# An antibody Fv against a DUF3006 domain protein

The starting design is an antibody Fv set against a DUF3006 domain-containing protein from Bacillota. Every structure and outcome here is a computed prediction for the interface, and none is measured.

Target: MLIGKEVTHEYRGRGTVIAVGEGEIVVRFGKDYDLSFPYPREFNHMLRLRTYDPETQAEIDAAVRADRECRAAAYRRTHGRE

Starting design: VH: QVQLQESGPGLVAPSQSLSITCTVSGFSLTTSIVNWVRQPPGKGLEWLGMINLDGGALYNSALKSRLSISKDNSKSQVFLKMNSLHTDDTARYYCARDFARSLNYWGQGTTLTVSS VL: DIVLTQSPASLSASVGETVTITCRASGNVNNNLAWYQQKQGKSPQLLVYYASYLADGVPSRFSGSGSGTQYSLKINSLQPEDFGSYYCQHGFDFPYTFGGGTKLEIK

The two are predicted to dock like this:
Amino acid sequence: MLIGKEVTHEYRGRGTVIAVGEGEIVVRFGKDYDLSFPYPREFNHMLRLRTYDPETQAEIDAAVRADRECRAAAYRRTHGRE
Amino acid sequence: QVQLQESGPGLVAPSQSLSITCTVSGFSLTTSIVNWVRQPPGKGLEWLGMINLDGGALYNSALKSRLSISKDNSKSQVFLKMNSLHTDDTARYYCARDFARSLNYWGQGTTLTVSS
Amino acid sequence: DIVLTQSPASLSASVGETVTITCRASGNVNNNLAWYQQKQGKSPQLLVYYASYLADGVPSRFSGSGSGTQYSLKINSLQPEDFGSYYCQHGFDFPYTFGGGTKLEIK
């Protein structure tokens, strides 16, 4: 479960995941500074997050892989007809 | 289905205060950021501020001294207050749902006219 | 604050043409760049987020591209419903800011 986990952003430092929803997460970087990020699509490219919890990192990595495979399968269905 | 709807006073005299209510449905204010944006007649879009999940807010620095954004999660309402109105504050005022640092759902807006 | 400069300010085109609108940022927005369409008298509608992802329900003739400080919205094979105003917006940091807009008119 990502909610409540600490993450580190390359330029913004430490933040806490406070919401996970349709294609996004919201991360809090201090008081009153919440930012929404795409998730899992483009997560590692845009949000350079890491955690010290291997299970949390594995959850993130699995979601990113599943999204990439889903998009690749959709591309093949569309272009496989040609 | 996600909806936002603004309601406000329509016409207000200079130096008075504005209060606009944004009522949302189809999503929770505990999980989504809401932004306020205005558009003067025939002009572009100006970001006014946002309210975070815990009820704290950030503001456009040029307007910060006159703005207050708050919300009531149980009523699904976000409030915009602006003091010391000028004729330059005449605009259509929108609330919009934040998604991936973009604004994916907008209310239809409410027009504020500041005139004697 | 990051300033967004859109080009052109206005553009005339015919149905079936392809057009490109550009947005230049005064600082790197790291692909945190969105595009909106606004028809006369209506609210803006999100077309593109994170520089290149289409919002739900947006036709594939729209595409976004770019990186760093330079971004573009391309509309292939213009349709009658595509005429209106277009705005870019950055979400790199608060405050969010918008470009000045591009009015796309029928020729």

Numbering is sequential along each chain. HC and LC mark the binder's heavy and light chains, and unmarked residues belong to the target.

The HC loops lie across the target's strands, touching Ile18, Ala19, Val26 and the stretch from Tyr33 to Pro38. The LC meets Arg12, Tyr33, Leu35, Glu42 and Met46. Each variant is built on the current lead and compared with it.

1. What happens with HC R101F and LC F94T? The predicted loss is large, and no reliable bound arrangement emerges. In CDR-H3, HC Arg101 hydrogen-bonded to Ser36 and rested against Phe37, though close to the like charge of Arg12. In CDR-L3, LC Phe94 covered Tyr33 and Leu35, which a small threonine may be unable to do. Either edit could be responsible.

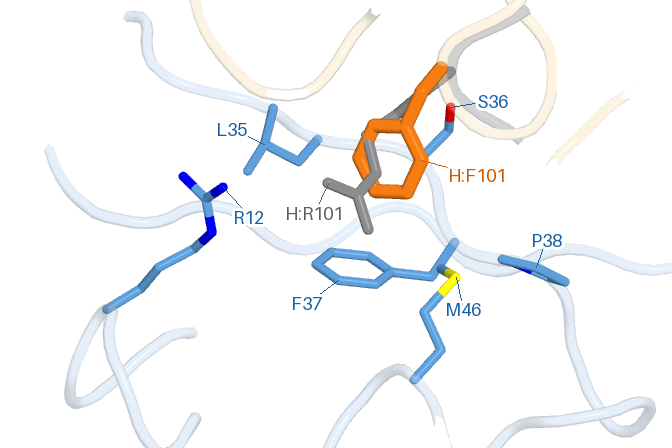
HC R101F overlaid on the earlier pose near Arg12, Ser36 and Phe37, with the old side chain gray, the new one orange and target residues blue. Here and below, any dashes link polar atoms that lie close in one sampled model; some don't hold up in repeat predictions, and the text doesn't count them.

2. How do LC D93K and F94Y fare? Computed binding goes up, and this variant becomes the current lead. LC Tyr94 keeps the ring against Tyr33 and Leu35 while adding hydrogen bonds to Tyr33 and the Asp34 backbone, the latter presumably through its hydroxyl. LC Lys93 gives up the aspartate's salt bridge to Arg12 and hydrogen bond to Tyr33, while LC Phe92 gains contact with Tyr11. The tyrosine is the likelier contributor, though it is not tested alone.

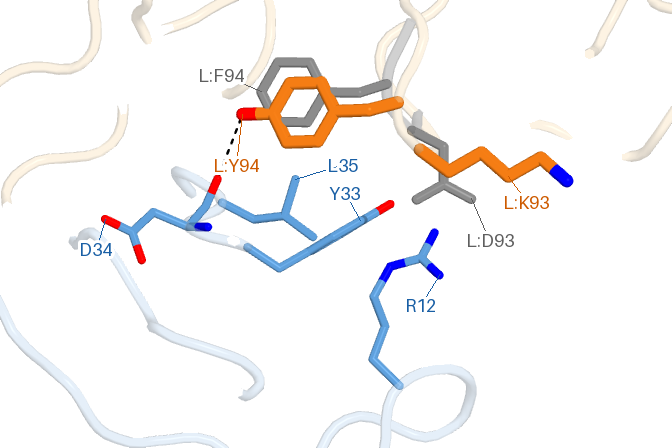
LC F94Y and D93K with Arg12, Tyr33, Asp34 and Leu35.

3. What follows from HC L53F with LC Y50F and F92P? The variant comes out far behind in the prediction, without a dependable pose. In CDR-H2, HC Leu53 fitted against Ile18 and Val26, where a ring may be too bulky. Phenylalanine cannot make the hydrogen bond from LC Tyr50 to the Met46 backbone, and proline may distort the LC Phe92 backbone that bonded to Arg12.

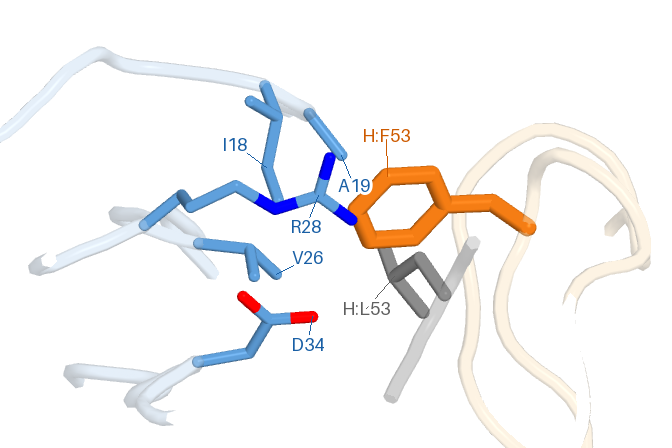
HC L53F beside Ile18, Val26 and Asp34.

4. And HC F99S with LC Y50F? The modelled interaction gets much weaker, and the Fv's placement becomes uncertain. Serine offers little of the surface that HC Phe99 laid against Glu24. In CDR-L2, the hydroxyl of LC Tyr50 is again missing, so both edits remove something in use.

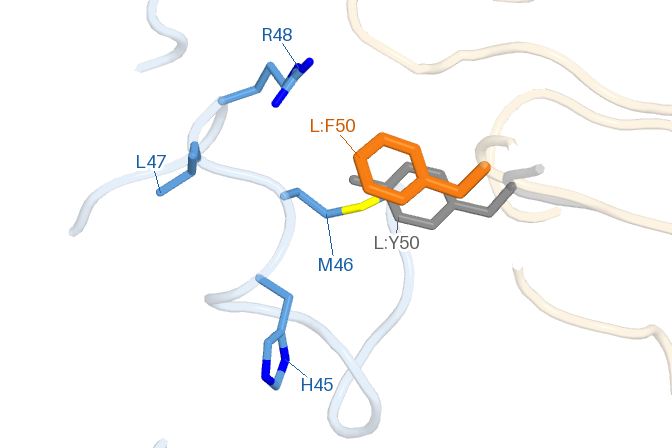
LC Y50F beside Met46 and Leu47.

5. What do LC Y49F and F92W do? The pair is predicted to be severely damaging, leaving no trustworthy complex. LC Tyr49, in the framework, only grazed Arg41. LC Phe92 sat against Tyr11, where the larger indole may not fit, but the contacts do not settle the cause.

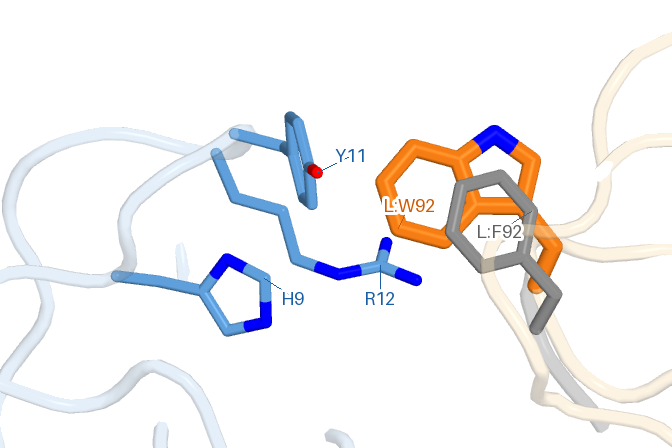
LC F92W with His9, Tyr11 and Arg12.

6. What if HC N52R and A100R go in together? Computed binding falls sharply, with no settled pose. HC Asn52 hydrogen-bonded to the backbones of Asp32 and Asp34, while HC Ala100 nestled against Pro38 and bonded to Ser36 through its backbone. Such close approaches probably leave little room for arginine, even with acidic residues nearby.

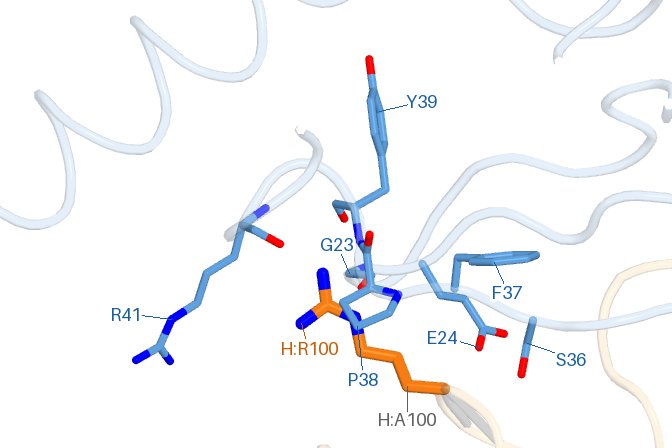
HC A100R overlaid on the earlier pose near Glu24, Ser36 and Pro38.

7. How do HC D98K and R101S compare? They bring a large predicted loss, and the binding mode is unresolved. HC Asp98 and HC Arg101 both hydrogen-bonded to Ser36, and the arginine also lay along Leu35 and Phe37. Reversing one charge and shortening the other side chain may undo this part of CDR-H3.

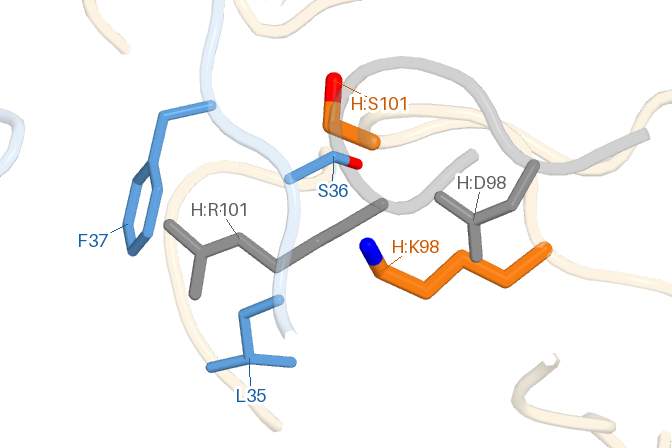
HC R101S and D98K with Leu35, Ser36 and Phe37.

8. What comes of HC N52L and R101W? This variant falls far behind in the prediction and cannot be placed reliably. Leucine lacks the amide with which HC Asn52 bonded to the target's backbone. Tryptophan, like phenylalanine earlier, may be too broad for the space HC Arg101 occupied beside Leu35 and Phe37.

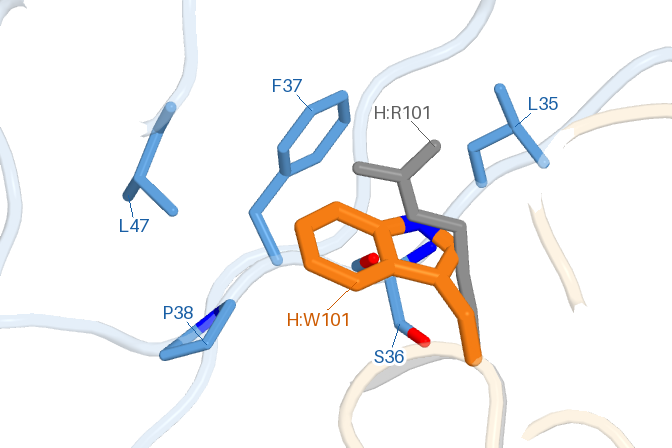
HC R101W overlaid on the earlier pose near Leu35, Ser36 and Phe37.

9. What about HC T31Y and L58P with LC Y50F? The modelled interaction weakens greatly, and no credible pose remains. In CDR-H1, HC Thr31 touched Ala19, where tyrosine adds considerable bulk. Proline could both disturb CDR-H2 and remove the contact of HC Leu58 with Tyr33. The shared LC edit further obscures the cause.

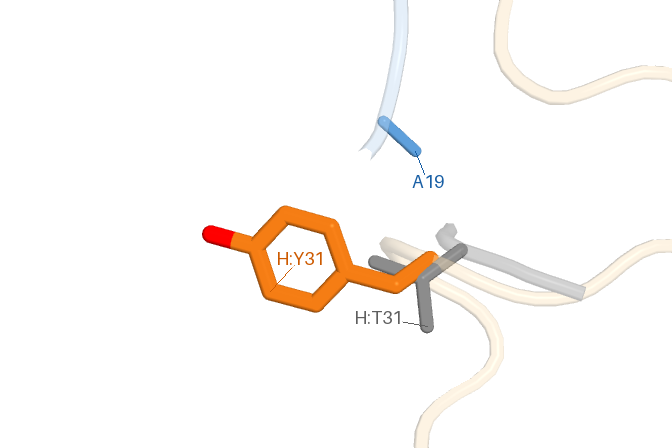
HC T31Y next to Ala19.

10. How does the Fv take HC D98E and LC Y53H? Computed binding drops steeply, and its position is left in doubt. HC Asp98 bonded to Ser36, and LC Tyr53 both touched and bonded to Glu42. A longer acid and a shorter ring could misplace those bonds, although the size of the loss is unexplained.

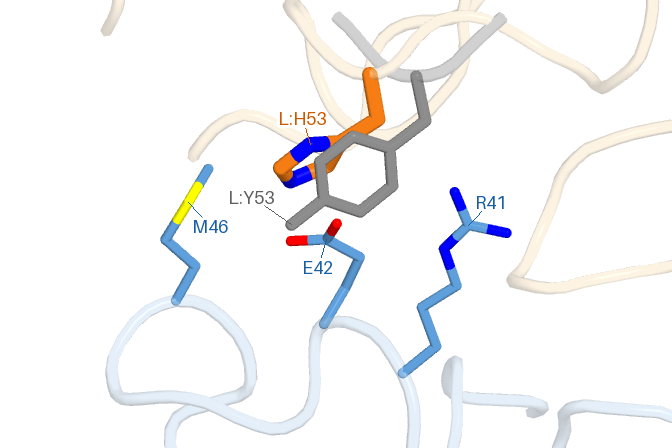
LC Y53H with Arg41, Glu42 and Met46.

11. What is the effect of HC F99W and R101L? There is a predicted gain, and both edits join the current lead. HC Trp99 retains contact with Glu24, reaches Pro38 and hydrogen-bonds to the Gly23 backbone, as an indole NH can. HC Leu101 keeps Leu35 and a backbone bond to Ser36, gives up Phe37, and removes a positive charge near Arg12. HC Ser32 now bonds to Glu24, while HC Asp98 lets go of Ser36. The credit cannot be divided between the edits.

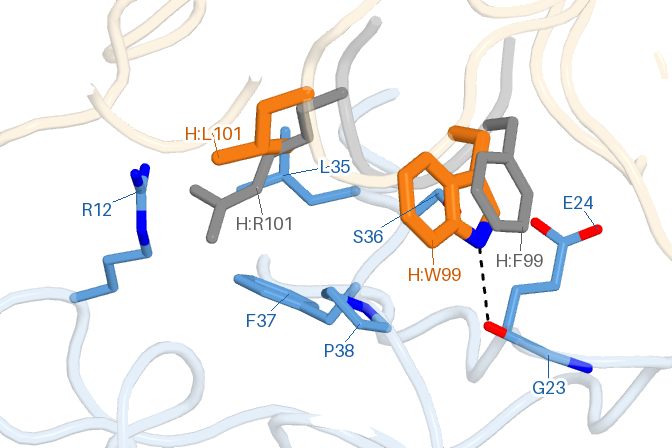
HC R101L and F99W with Gly23, Glu24, Leu35, Ser36 and Pro38.

12. Where do HC I33S and L53P with LC Y50F leave the design? They are predicted to be highly damaging, with no well-defined complex. Serine loses the bulk that HC Ile33 set against Asp34 and Leu35. Proline has no backbone NH, which may cost the bond from HC Leu53 to Asp34. LC Tyr50 was by now simply resting against Met46.

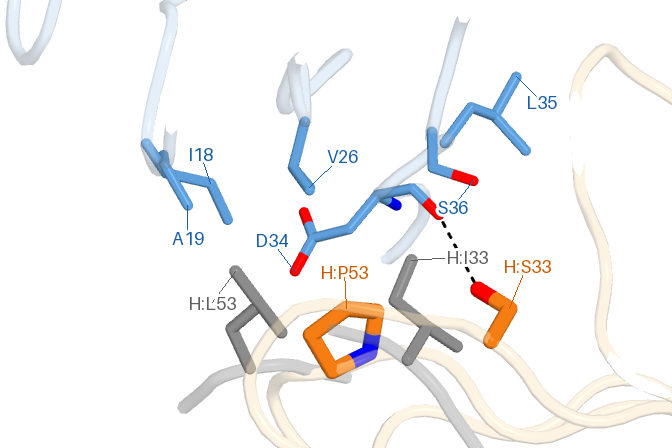
HC L53P and I33S with Ile18, Val26, Asp34 and Leu35.

13. What results from HC N52S and LC Y94H? The modelled interaction gets weaker. HC Ser52 still bonds to Asp34 but lacks the asparagine's bonds to the target's backbone. LC His94 touches Tyr33, losing Leu35 and the tyrosine's hydrogen bonds. HC Leu53 also loses its bond to Asp34, suggesting that shorter side chains loosen the hold on this strand.

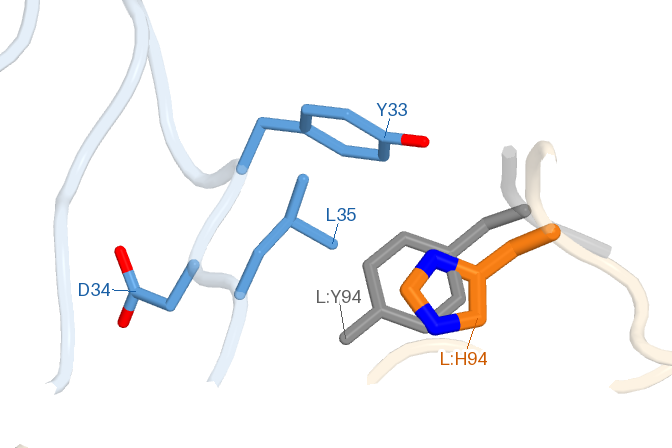
LC Y94H with Tyr33, Asp34 and Leu35.

14. How do HC D54S and LC N32D perform? The pair is predicted to be tolerated, with little change, and is not carried forward. In CDR-L1, LC Asp32 keeps the asparagine's hydrogen bond to Tyr11 and adds salt bridges to Arg12 and Arg48. HC Ser54 trades a salt bridge with Arg28 for a hydrogen bond, while removing a negative charge near the target's Asp32 and Asp34. Gains and losses may cancel.

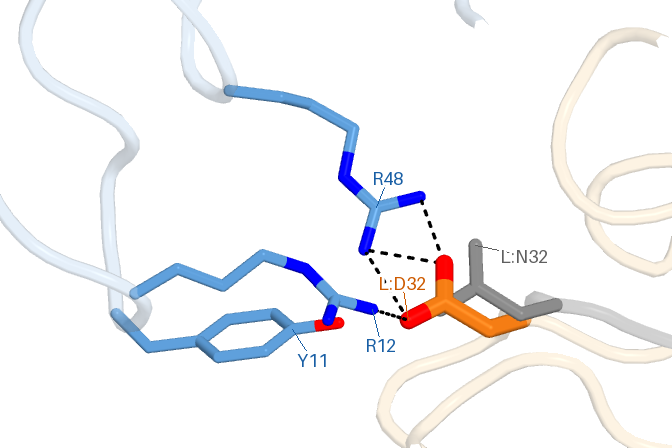
LC N32D with Tyr11, Arg12 and Arg48.

15. What if LC N32D comes with HC I33L and LC Y49R? This variant comes out ahead in the prediction and becomes the current lead. LC Asp32 again pairs with Arg12 and Arg48, this time with HC Asp54 retained. HC Leu33, branching farther from the backbone than isoleucine, reaches Val26 as well as Asp34 and Leu35. LC Arg49 exchanges contact with Met46 for a salt bridge to Glu42. HC Leu101 loses its backbone bond to Ser36, but HC Ala100 bonds there more extensively. Any of the edits may contribute.

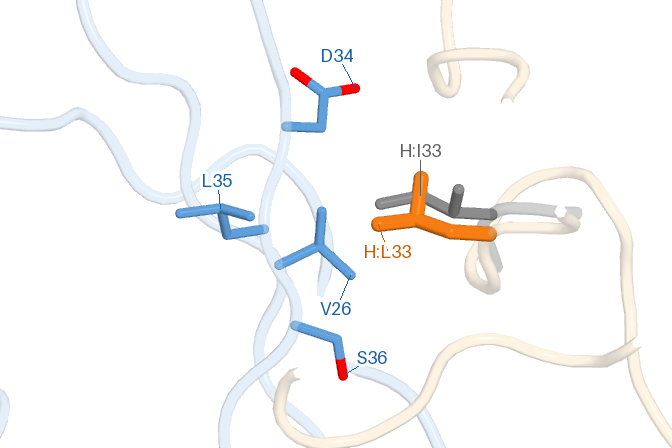
HC I33L with Val26, Asp34 and Leu35.

16. What do HC L53S and L58G with LC F92D bring? The result is a large predicted loss. HC Ser53 scarcely reaches Ile18, Val26 or Asp34, and HC Gly58 leaves Tyr33. HC Asn52 also loses its bond to the Asp34 backbone. LC Asp92 gains a salt bridge to Arg12 and a hydrogen bond to Tyr11, which apparently cannot make up for the lost nonpolar contact.

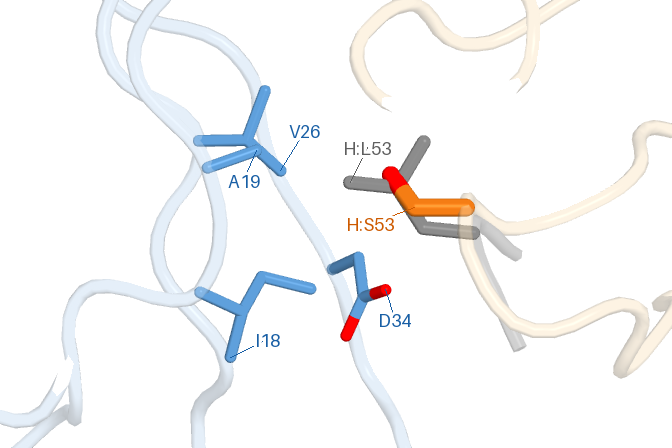
HC L53S beside Ile18, Val26 and Asp34.

17. How do HC L33I and LC D32T turn out? Computed binding goes down markedly. HC Ile33 no longer reaches Val26, and LC Thr32 has no lasting contact with Tyr11, Arg12 or Arg48. HC Ala100 loses a bond to Ser36, and LC Phe92 leaves Tyr11. Earlier leads worked with isoleucine, so threonine is the likelier cause, though neither edit is isolated.

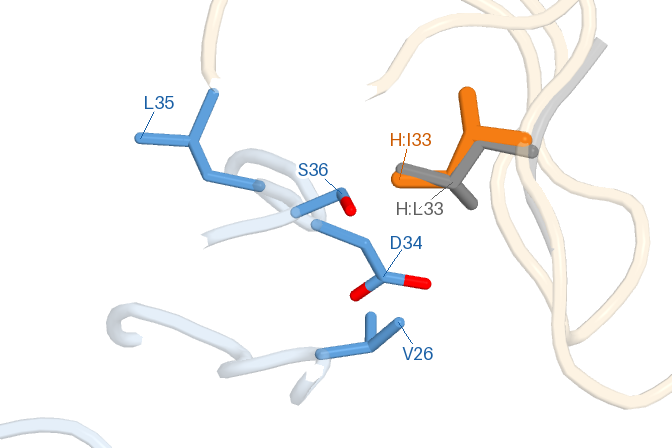
HC L33I with Val26, Asp34 and Leu35.

The best design overall is variant 15, carrying HC I33L, F99W and R101L with LC N32D, Y49R, D93K and F94Y. It comes out far ahead of the start in the prediction, and its interface is modelled with confidence.

Final design: VH: QVQLQESGPGLVAPSQSLSITCTVSGFSLTTSLVNWVRQPPGKGLEWLGMINLDGGALYNSALKSRLSISKDNSKSQVFLKMNSLHTDDTARYYCARDWALSLNYWGQGTTLTVSS VL: DIVLTQSPASLSASVGETVTITCRASGNVNNDLAWYQQKQGKSPQLLVRYASYLADGVPSRFSGSGSGTQYSLKINSLQPEDFGSYYCQHGFKYPYTFGGGTKLEIK

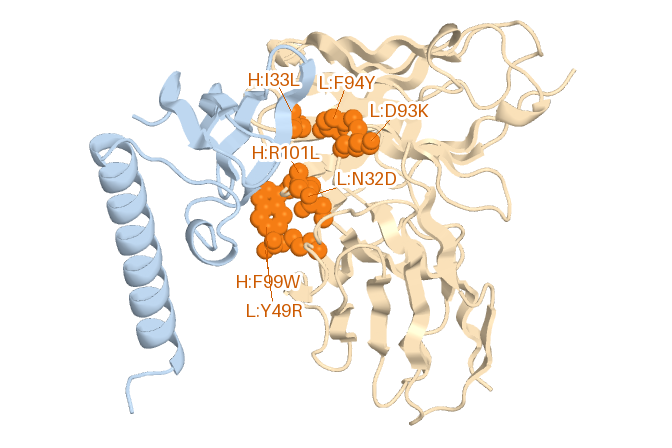
The final complex, with the target pale blue, the binder pale orange and side chains that differ from the start as orange spheres.

The predictions favor a close hold on the target's strand from Tyr33 to Ser36. That means leucines at HC 33, 53, 58 and 101 for the nonpolar surface of Ile18, Val26, Tyr33 and Leu35, and a small HC Ala100 against Ser36 and Pro38. HC Asn52, HC Trp99 and LC Tyr94 combine a close fit with hydrogen bonds to the target's backbone.

Around this center, the predictions favor complementary charges: LC Asp32 for Arg12 and Arg48, HC Asp54 for Arg28, HC Arg97 for Glu24 and LC Arg49 for Glu42. Rings at LC 50, 53 and 92 cover Met46, Glu42 and Tyr11.

Since every edit came with others, the cautions are tentative. The predictions argue against prolines in contacting loops, bulky replacements at HC 52, 100 and 101, shrinking the leucines or LC Tyr94, and giving up nonpolar contact while adding a salt bridge elsewhere.